Target, a VPLPA-CTERM protein sorting domain-containing protein from Alphaproteobacteria: MVPALAVVGLFGISADVQASTIITSQTFDTDPPLSATQEAGKWYTDRFAPAGFESEVFMGDERLAHTISEGDGATGRPSSFSSGFYNTQGRKFDTPGATRLSIDMFIASEFEDAGRIGGIWGTGVDETDAITSFPIIEFSDNAFQVWDGAAFQSVGTPTGFAFGEFANLAIEIVMGGAEINFSVNDELLLTAFNGSGTKTFANAILQNINTTDGVNRTIYFDNFEATAAAPIPLPAAGWLLLSAMGGLGIAARRRRKAA

Starting minibinder: SDDALDDLIESMRDAASEPGSKLFVVSVESDDALDDYLDIFLNGLDVDDVSFDGDVVTGTFRSPVDPSVRYDLYAARKDNTVYTFYQRR

Predicted structure:
Amino acid sequence: MVPALAVVGLFGISADVQASTIITSQTFDTDPPLSATQEAGKWYTDRFAPAGFESEVFMGDERLAHTISEGDGATGRPSSFSSGFYNTQGRKFDTPGATRLSIDMFIASEFEDAGRIGGIWGTGVDETDAITSFPIIEFSDNAFQVWDGAAFQSVGTPTGFAFGEFANLAIEIVMGGAEINFSVNDELLLTAFNGSGTKTFANAILQNINTTDGVNRTIYFDNFEATAAAPIPLPAAGWLLLSAMGGLGIAARRRRKAA
Amino acid sequence: SDDALDDLIESMRDAASEPGSKLFVVSVESDDALDDYLDIFLNGLDVDDVSFDGDVVTGTFRSPVDPSVRYDLYAARKDNTVYTFYQRR
């Protein structure tokens, strides 16, 4: 009796990865396509364009070089906006249906003690396509900060953080839409309650934060990704595992598995 | 005036259940946090035609999904509370 159960169990335990639908995945091996106005499949201006947004070789690979210039300080911006608010220089990319946004961001040693640097924003919308939230991860004041819907929260740095390395920034709608998670290097740094009804991200924005007087800064980004979690029935491996753990009999055994 | 501000806030509340309308009411612990909240909303909505009149902000913006759809924005600050209301035009 019964080496056959072990064989069946091994066939059933292969990891099913959680399925997701890739909306876009960009490695910036070549210059990204740009637009001044909204256009699907292009990085379009978010209010005030950065001075540069192109592919550059950096640390042995092509990266997105997101550049702002000291000549683009707050002079000439509408007096109706604070200079700190409209110092954001960014480009948007439409991500219809996305529930996860992520980007690799190089945290340069020059960013130490350099105030608010930049990062990634999502534009959250509900099922009627109305804007409901703006989830944000940025590097600022030697740490990551997150917009939780009411305030910036300084959330520290992940385990093993160092200047001079890439950090992965991710924003995800989770728990069936009840929460928004903010992670750096796959470490959860904040969970925010999603009381505004955000269902998806209509776009992502890569931001570089200028100053009132102006600053020259390049942020290197890489590996932009937007995905949507597909609904997945309990996978066959999960059913087989539950049967093996819960039953003493052979109730879940699949005698008719392919040979 | 304070009466006009109170009337505007009450109008936002009365209209908030109408289709195509949203009201956000956020209390924050500091003046800096209030300024950040308003700045994030104006930047995130990508507001056109922004106008400030005391504690009131008005403007318009386009849907990020269908740019032919426009919204009228009204935001008001009273004490440490920001009222942000927009309504489909």

All structures and binding effects here are predicted rather than measured, and may be mistaken.

## Design 1: Asn43Arg

Asn43, in the binder's second helix, touches target Phe85 and Trp121 and hydrogen-bonds to Thr88. Checked in silico, Asn43Arg looks like a major downgrade. Arginine still bonds to Thr88, but loses Trp121 and brings its positive charge close to target Arg47. Repulsion and extra bulk are the likely costs, and the starting sequence remains the working design.

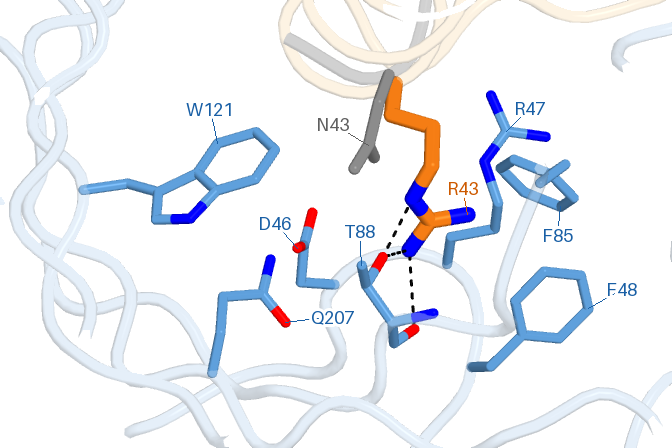
Asn43Arg near target Arg47, Phe85, Thr88 and Trp121, with the old side chain gray, the new one orange and target residues blue. Only one of the repeated predictions is pictured each time, with dashes for its possible hydrogen bonds; some don't hold up in repeat predictions, and the text doesn't count them.

## Design 2: Tyr37Trp

On the same helix, Tyr37 lies against target Trp147 and Ala150. My read on Tyr37Trp is a probable loss in predicted affinity. Tryptophan keeps only Trp147, and binder Phe61 loses contact with target Ile131. The broad, rigid ring may seat the helix less well, so Tyr37 stays.

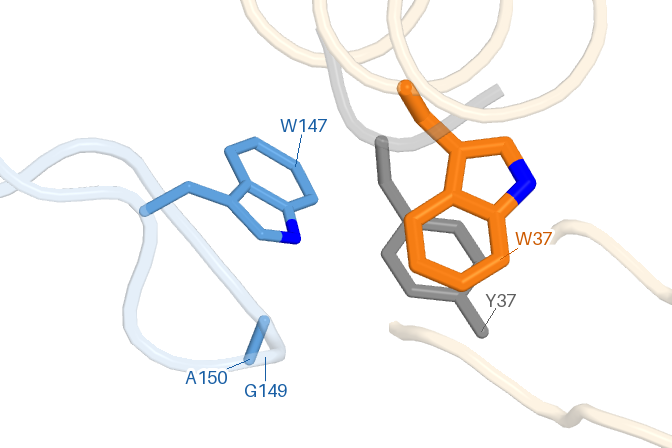
Tyr37Trp beside target Trp147, Gly149 and Ala150.

## Design 3: Tyr86Glu

Tyr86, on the binder's fifth strand, hydrogen-bonds to the backbone of target Ile131. The binder with Tyr86Glu is expected to bind less tightly than the working design. Glutamate only grazes Ala130 and Ile131, and the bond is gone. Its negative charge may suit this target loop poorly, since the loop already carries Asp126 and Asp129. The mutation is dropped.

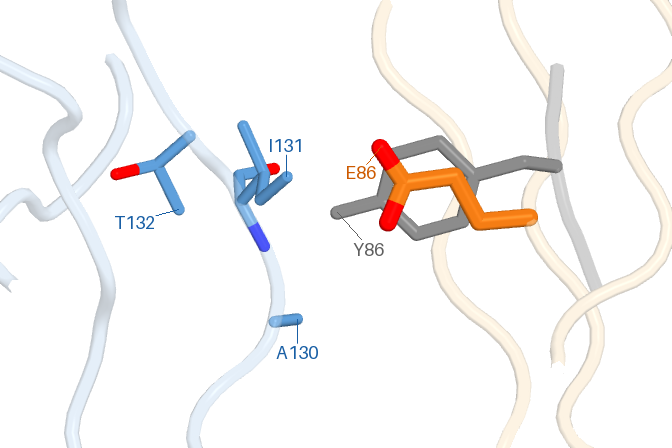
Tyr86Glu with target Ala130, Ile131 and Thr132.

## Design 4: Ile40Met

Ile40 reaches from the binder's second helix into a hydrophobic cluster of target Trp121, Phe134, Ile136, Trp147 and Phe152. The predicted effect of Ile40Met on affinity is strongly detrimental. Methionine loses Trp121 and Phe152. Although also hydrophobic, its flexible, unbranched chain probably cannot fill the pocket as isoleucine does. Ile40 stays.

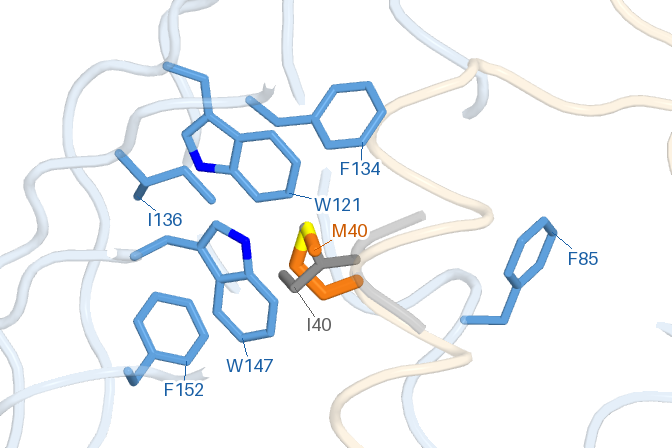
Ile40Met among target Trp121, Phe134, Ile136, Trp147 and Phe152.

## Design 5: Phe41Trp

Next along the helix, binder Phe41 rests against target Phe134. Predicted affinity for the Phe41Trp variant goes up. Tryptophan keeps Phe134 and also reaches Thr132, so its larger ring likely covers more of the surface beside the pocket. This becomes the working design.

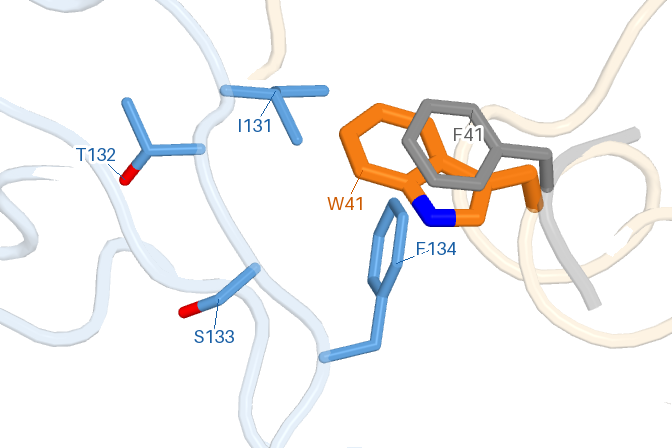
Phe41Trp alongside target Ile131, Thr132, Ser133 and Phe134.

## Design 6: Leu45Ala

Leu45, at the end of the binder's second helix, contacts target Ile131 and Phe134. In silico, Leu45Ala looks like an upgrade. Alanine itself hardly reaches either residue, but other contacts shift. Binder Trp41 trades target Thr132 for Ile131, binder Phe24 gains target Ser196, and the backbone of binder Gly44 hydrogen-bonds to target Lys92. A smaller side chain may let its neighbors settle more snugly. The working design now carries Phe41Trp/Leu45Ala.

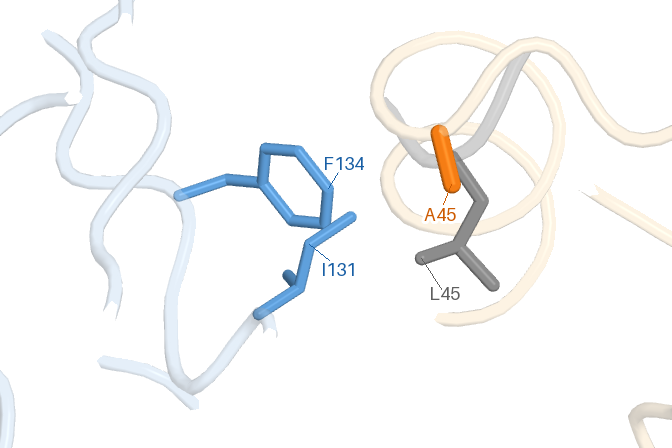
Leu45Ala opposite target Ile131 and Phe134.

## Design 7: Asp39Glu

In the working design, helix residue Asp39 touches target Phe85. I read Asp39Glu as probably making no real difference to predicted affinity. The longer side chain keeps Phe85 and forms a salt bridge with target Arg116. Shedding water and immobilizing a flexible side chain may cancel that attraction. Asp39 is retained.

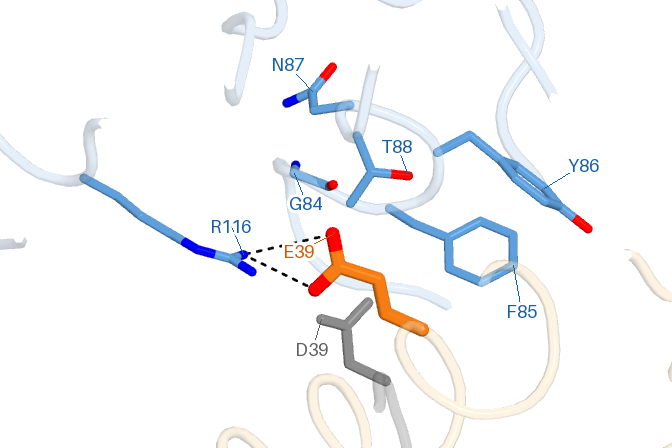
Asp39Glu near target Phe85, Thr88 and Arg116.

## Design 8: Ala45Glu

Binder Ala45 makes only glancing contact with target Ile131 and Phe134. With Ala45Glu, the binder should hold the target less tightly than the working design does, according to the prediction. Glutamate meets Phe134, and binder Trp41 regains target Thr132. Still, the mutation restores bulk and puts a charge against a hydrophobic surface, either of which could explain the loss. Ala45 stays.

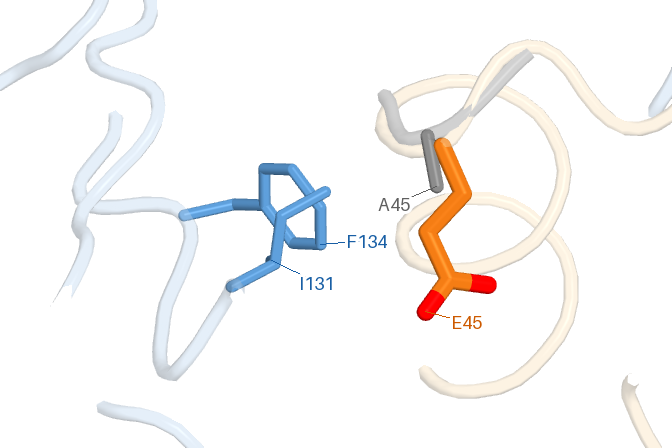
Ala45Glu facing target Ile131 and Phe134.

## Design 9: Tyr37Arg

Binder Tyr37 now contacts just Trp147 on the target. No effect on affinity is expected from Tyr37Arg. Arginine keeps that contact and hydrogen-bonds to the backbone of target Gly149. Its slender, flexible chain may adapt to this spot better than tryptophan's ring, but it offers no advantage over tyrosine and is not adopted.

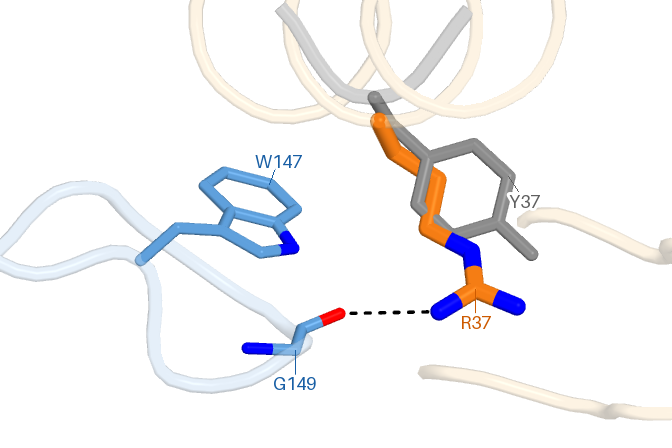
Tyr37Arg next to target Trp147 and Gly149.

## Design 10: Asn43Ser

Binder Asn43 currently touches target Trp121 and hydrogen-bonds to Thr88 and the backbone of Phe85. Predicted affinity for the Asn43Ser variant stays about the same. Serine gives up the Phe85 bond but keeps Thr88 and Trp121, while binder Asp46 gains a salt bridge with target Arg47. Taken with the arginine result, this suggests the site suits a small, neutral, polar residue. The working design keeps Asn43.

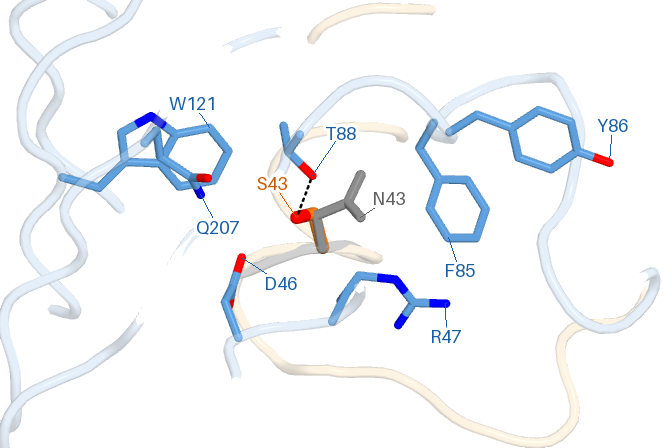
Asn43Ser with target Arg47, Phe85, Thr88 and Trp121.

## Design 11: Tyr86Ile

Besides bonding to the backbone of target Ile131, binder Tyr86 now leans against Ala130. Modelled in silico, Tyr86Ile looks like a wash. Isoleucine has little contact with either residue and cannot make the bond. That bond therefore seems dispensable, which points to charge as glutamate's likelier problem here. Tyr86 remains.

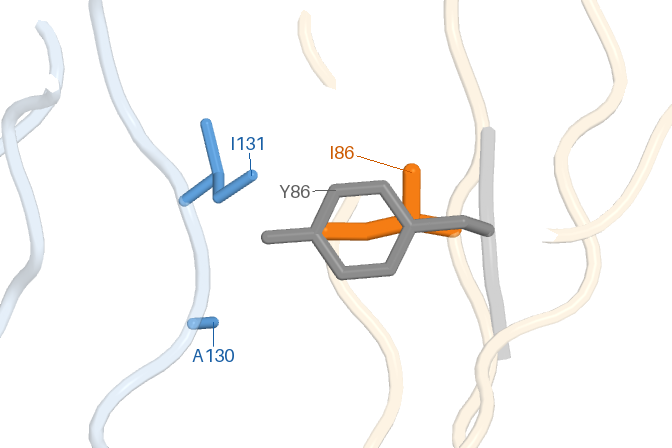
Tyr86Ile beside target Ala130 and Ile131.

## Design 12: Asp36Ala

Asp36, one helical turn before Ile40 in the binder, touches target Trp147 and Phe152. My reading of Asp36Ala is that predicted affinity probably does not change. Alanine preserves both contacts, suggesting that they depend on the part of the residue nearest the backbone and need no carboxylate. The mutation is not carried forward.

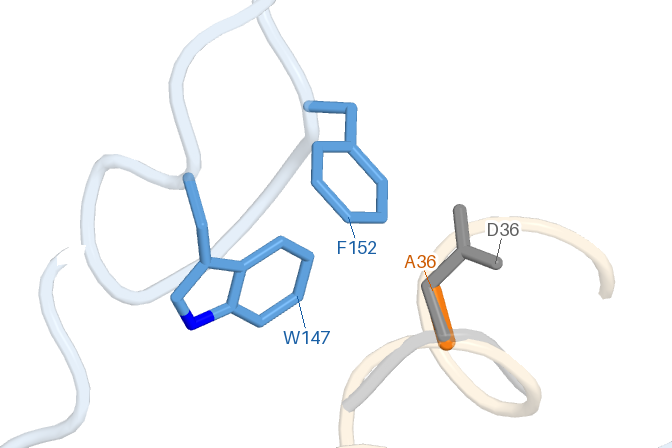
Asp36Ala against target Trp147 and Phe152.

## Design 13: Asp46Gly

In the loop after the second helix, binder Asp46 contacts target Arg47 and the target's own, like-charged Asp46. The Asp46Gly binder is expected to bind about as tightly as the working design. Glycine removes the like-charge pairing and nearly all contact with Arg47. Lost repulsion and lost attraction may balance out, and the working design is unchanged.

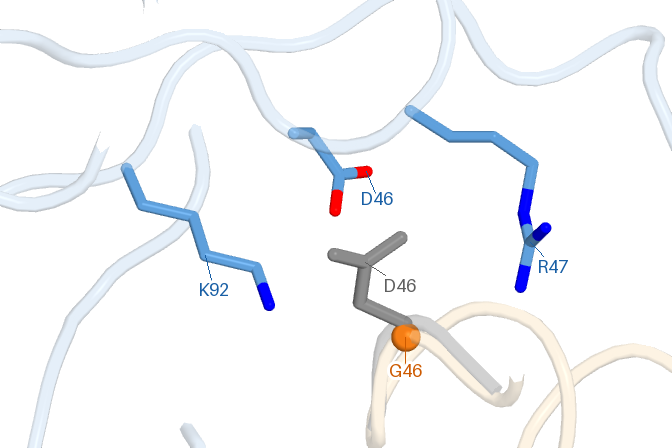
Asp46Gly near target Asp46, Arg47 and Lys92.

## Design 14: Ser27Leu

Ser27, on the binder's first strand, just brushes target Ala150. The computed effect of Ser27Leu on affinity is essentially none. Leucine makes no better contact with Ala150, so the added hydrophobic surface apparently has nothing to bury against. Ser27 is kept.

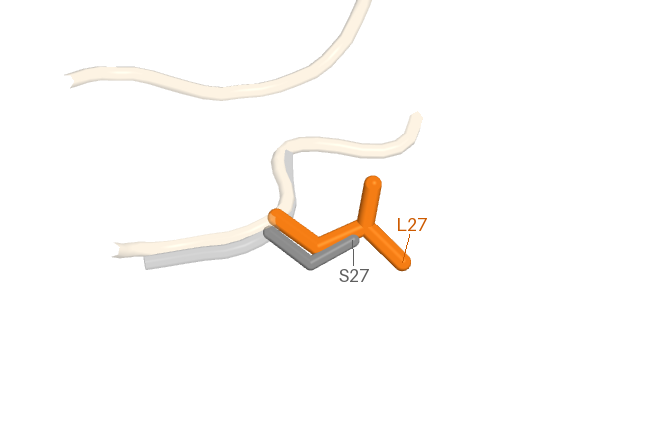
Ser27Leu, with no target residue close enough to be drawn.

## Design 15: Asp46Met

Binder Asp46 still sits against the oppositely charged pair of target Asp46 and Arg47. Predicted affinity for the Asp46Met variant holds roughly steady. Methionine contacts target Lys92 instead, and binder Val50 gains target Phe81. With aspartate, glycine and methionine faring alike, this side chain probably contributes little overall. The mutation is left out.

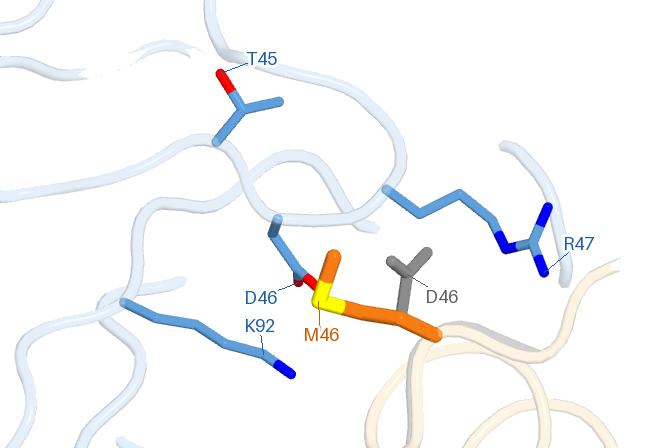
Asp46Met with target Thr45, Asp46, Arg47 and Lys92.

## What the predictions favor

The best design is Phe41Trp/Leu45Ala, with a confidently modelled interface and much higher predicted affinity than the start.

Final sequence: SDDALDDLIESMRDAASEPGSKLFVVSVESDDALDDYLDIWLNGADVDDVSFDGDVVTGTFRSPVDPSVRYDLYAARKDNTVYTFYQRR

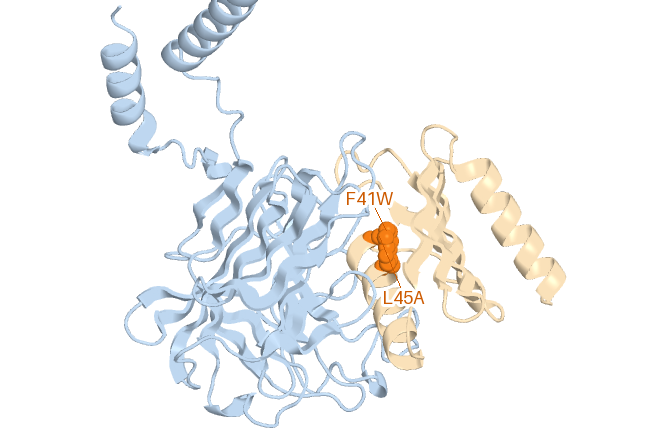
The final complex, with the target pale blue, the binder pale orange and the side chains of Phe41Trp/Leu45Ala as orange spheres.

The binder's second helix carries the core of the interface. The predictions favor branched isoleucine at binder position 40, filling the target pocket of Trp121, Phe134, Ile136, Trp147 and Phe152. They favor tryptophan at 41, against target Ile131 and Phe134, together with a small alanine at 45, a substitution tested only with Trp41 present. Position 43 does best with a small, neutral hydrogen-bonding residue, asparagine or serine, facing target Thr88.

Around this core, binder position 37 accepts tyrosine or arginine, and 86 accepts tyrosine or isoleucine. The mutations tried at 27, 36, 39 and 46 make little predicted difference, even when they add a salt bridge or remove a like-charge pairing. Binder Lys22 also pairs with target Asp126, and binder Phe61 and Pro64 contact target Ile131, but their importance is untested.

Above all, the predictions argue against methionine at binder position 40 and arginine at 43, close to target Arg47. They also disfavor tryptophan at 37 and glutamate at 45 or 86.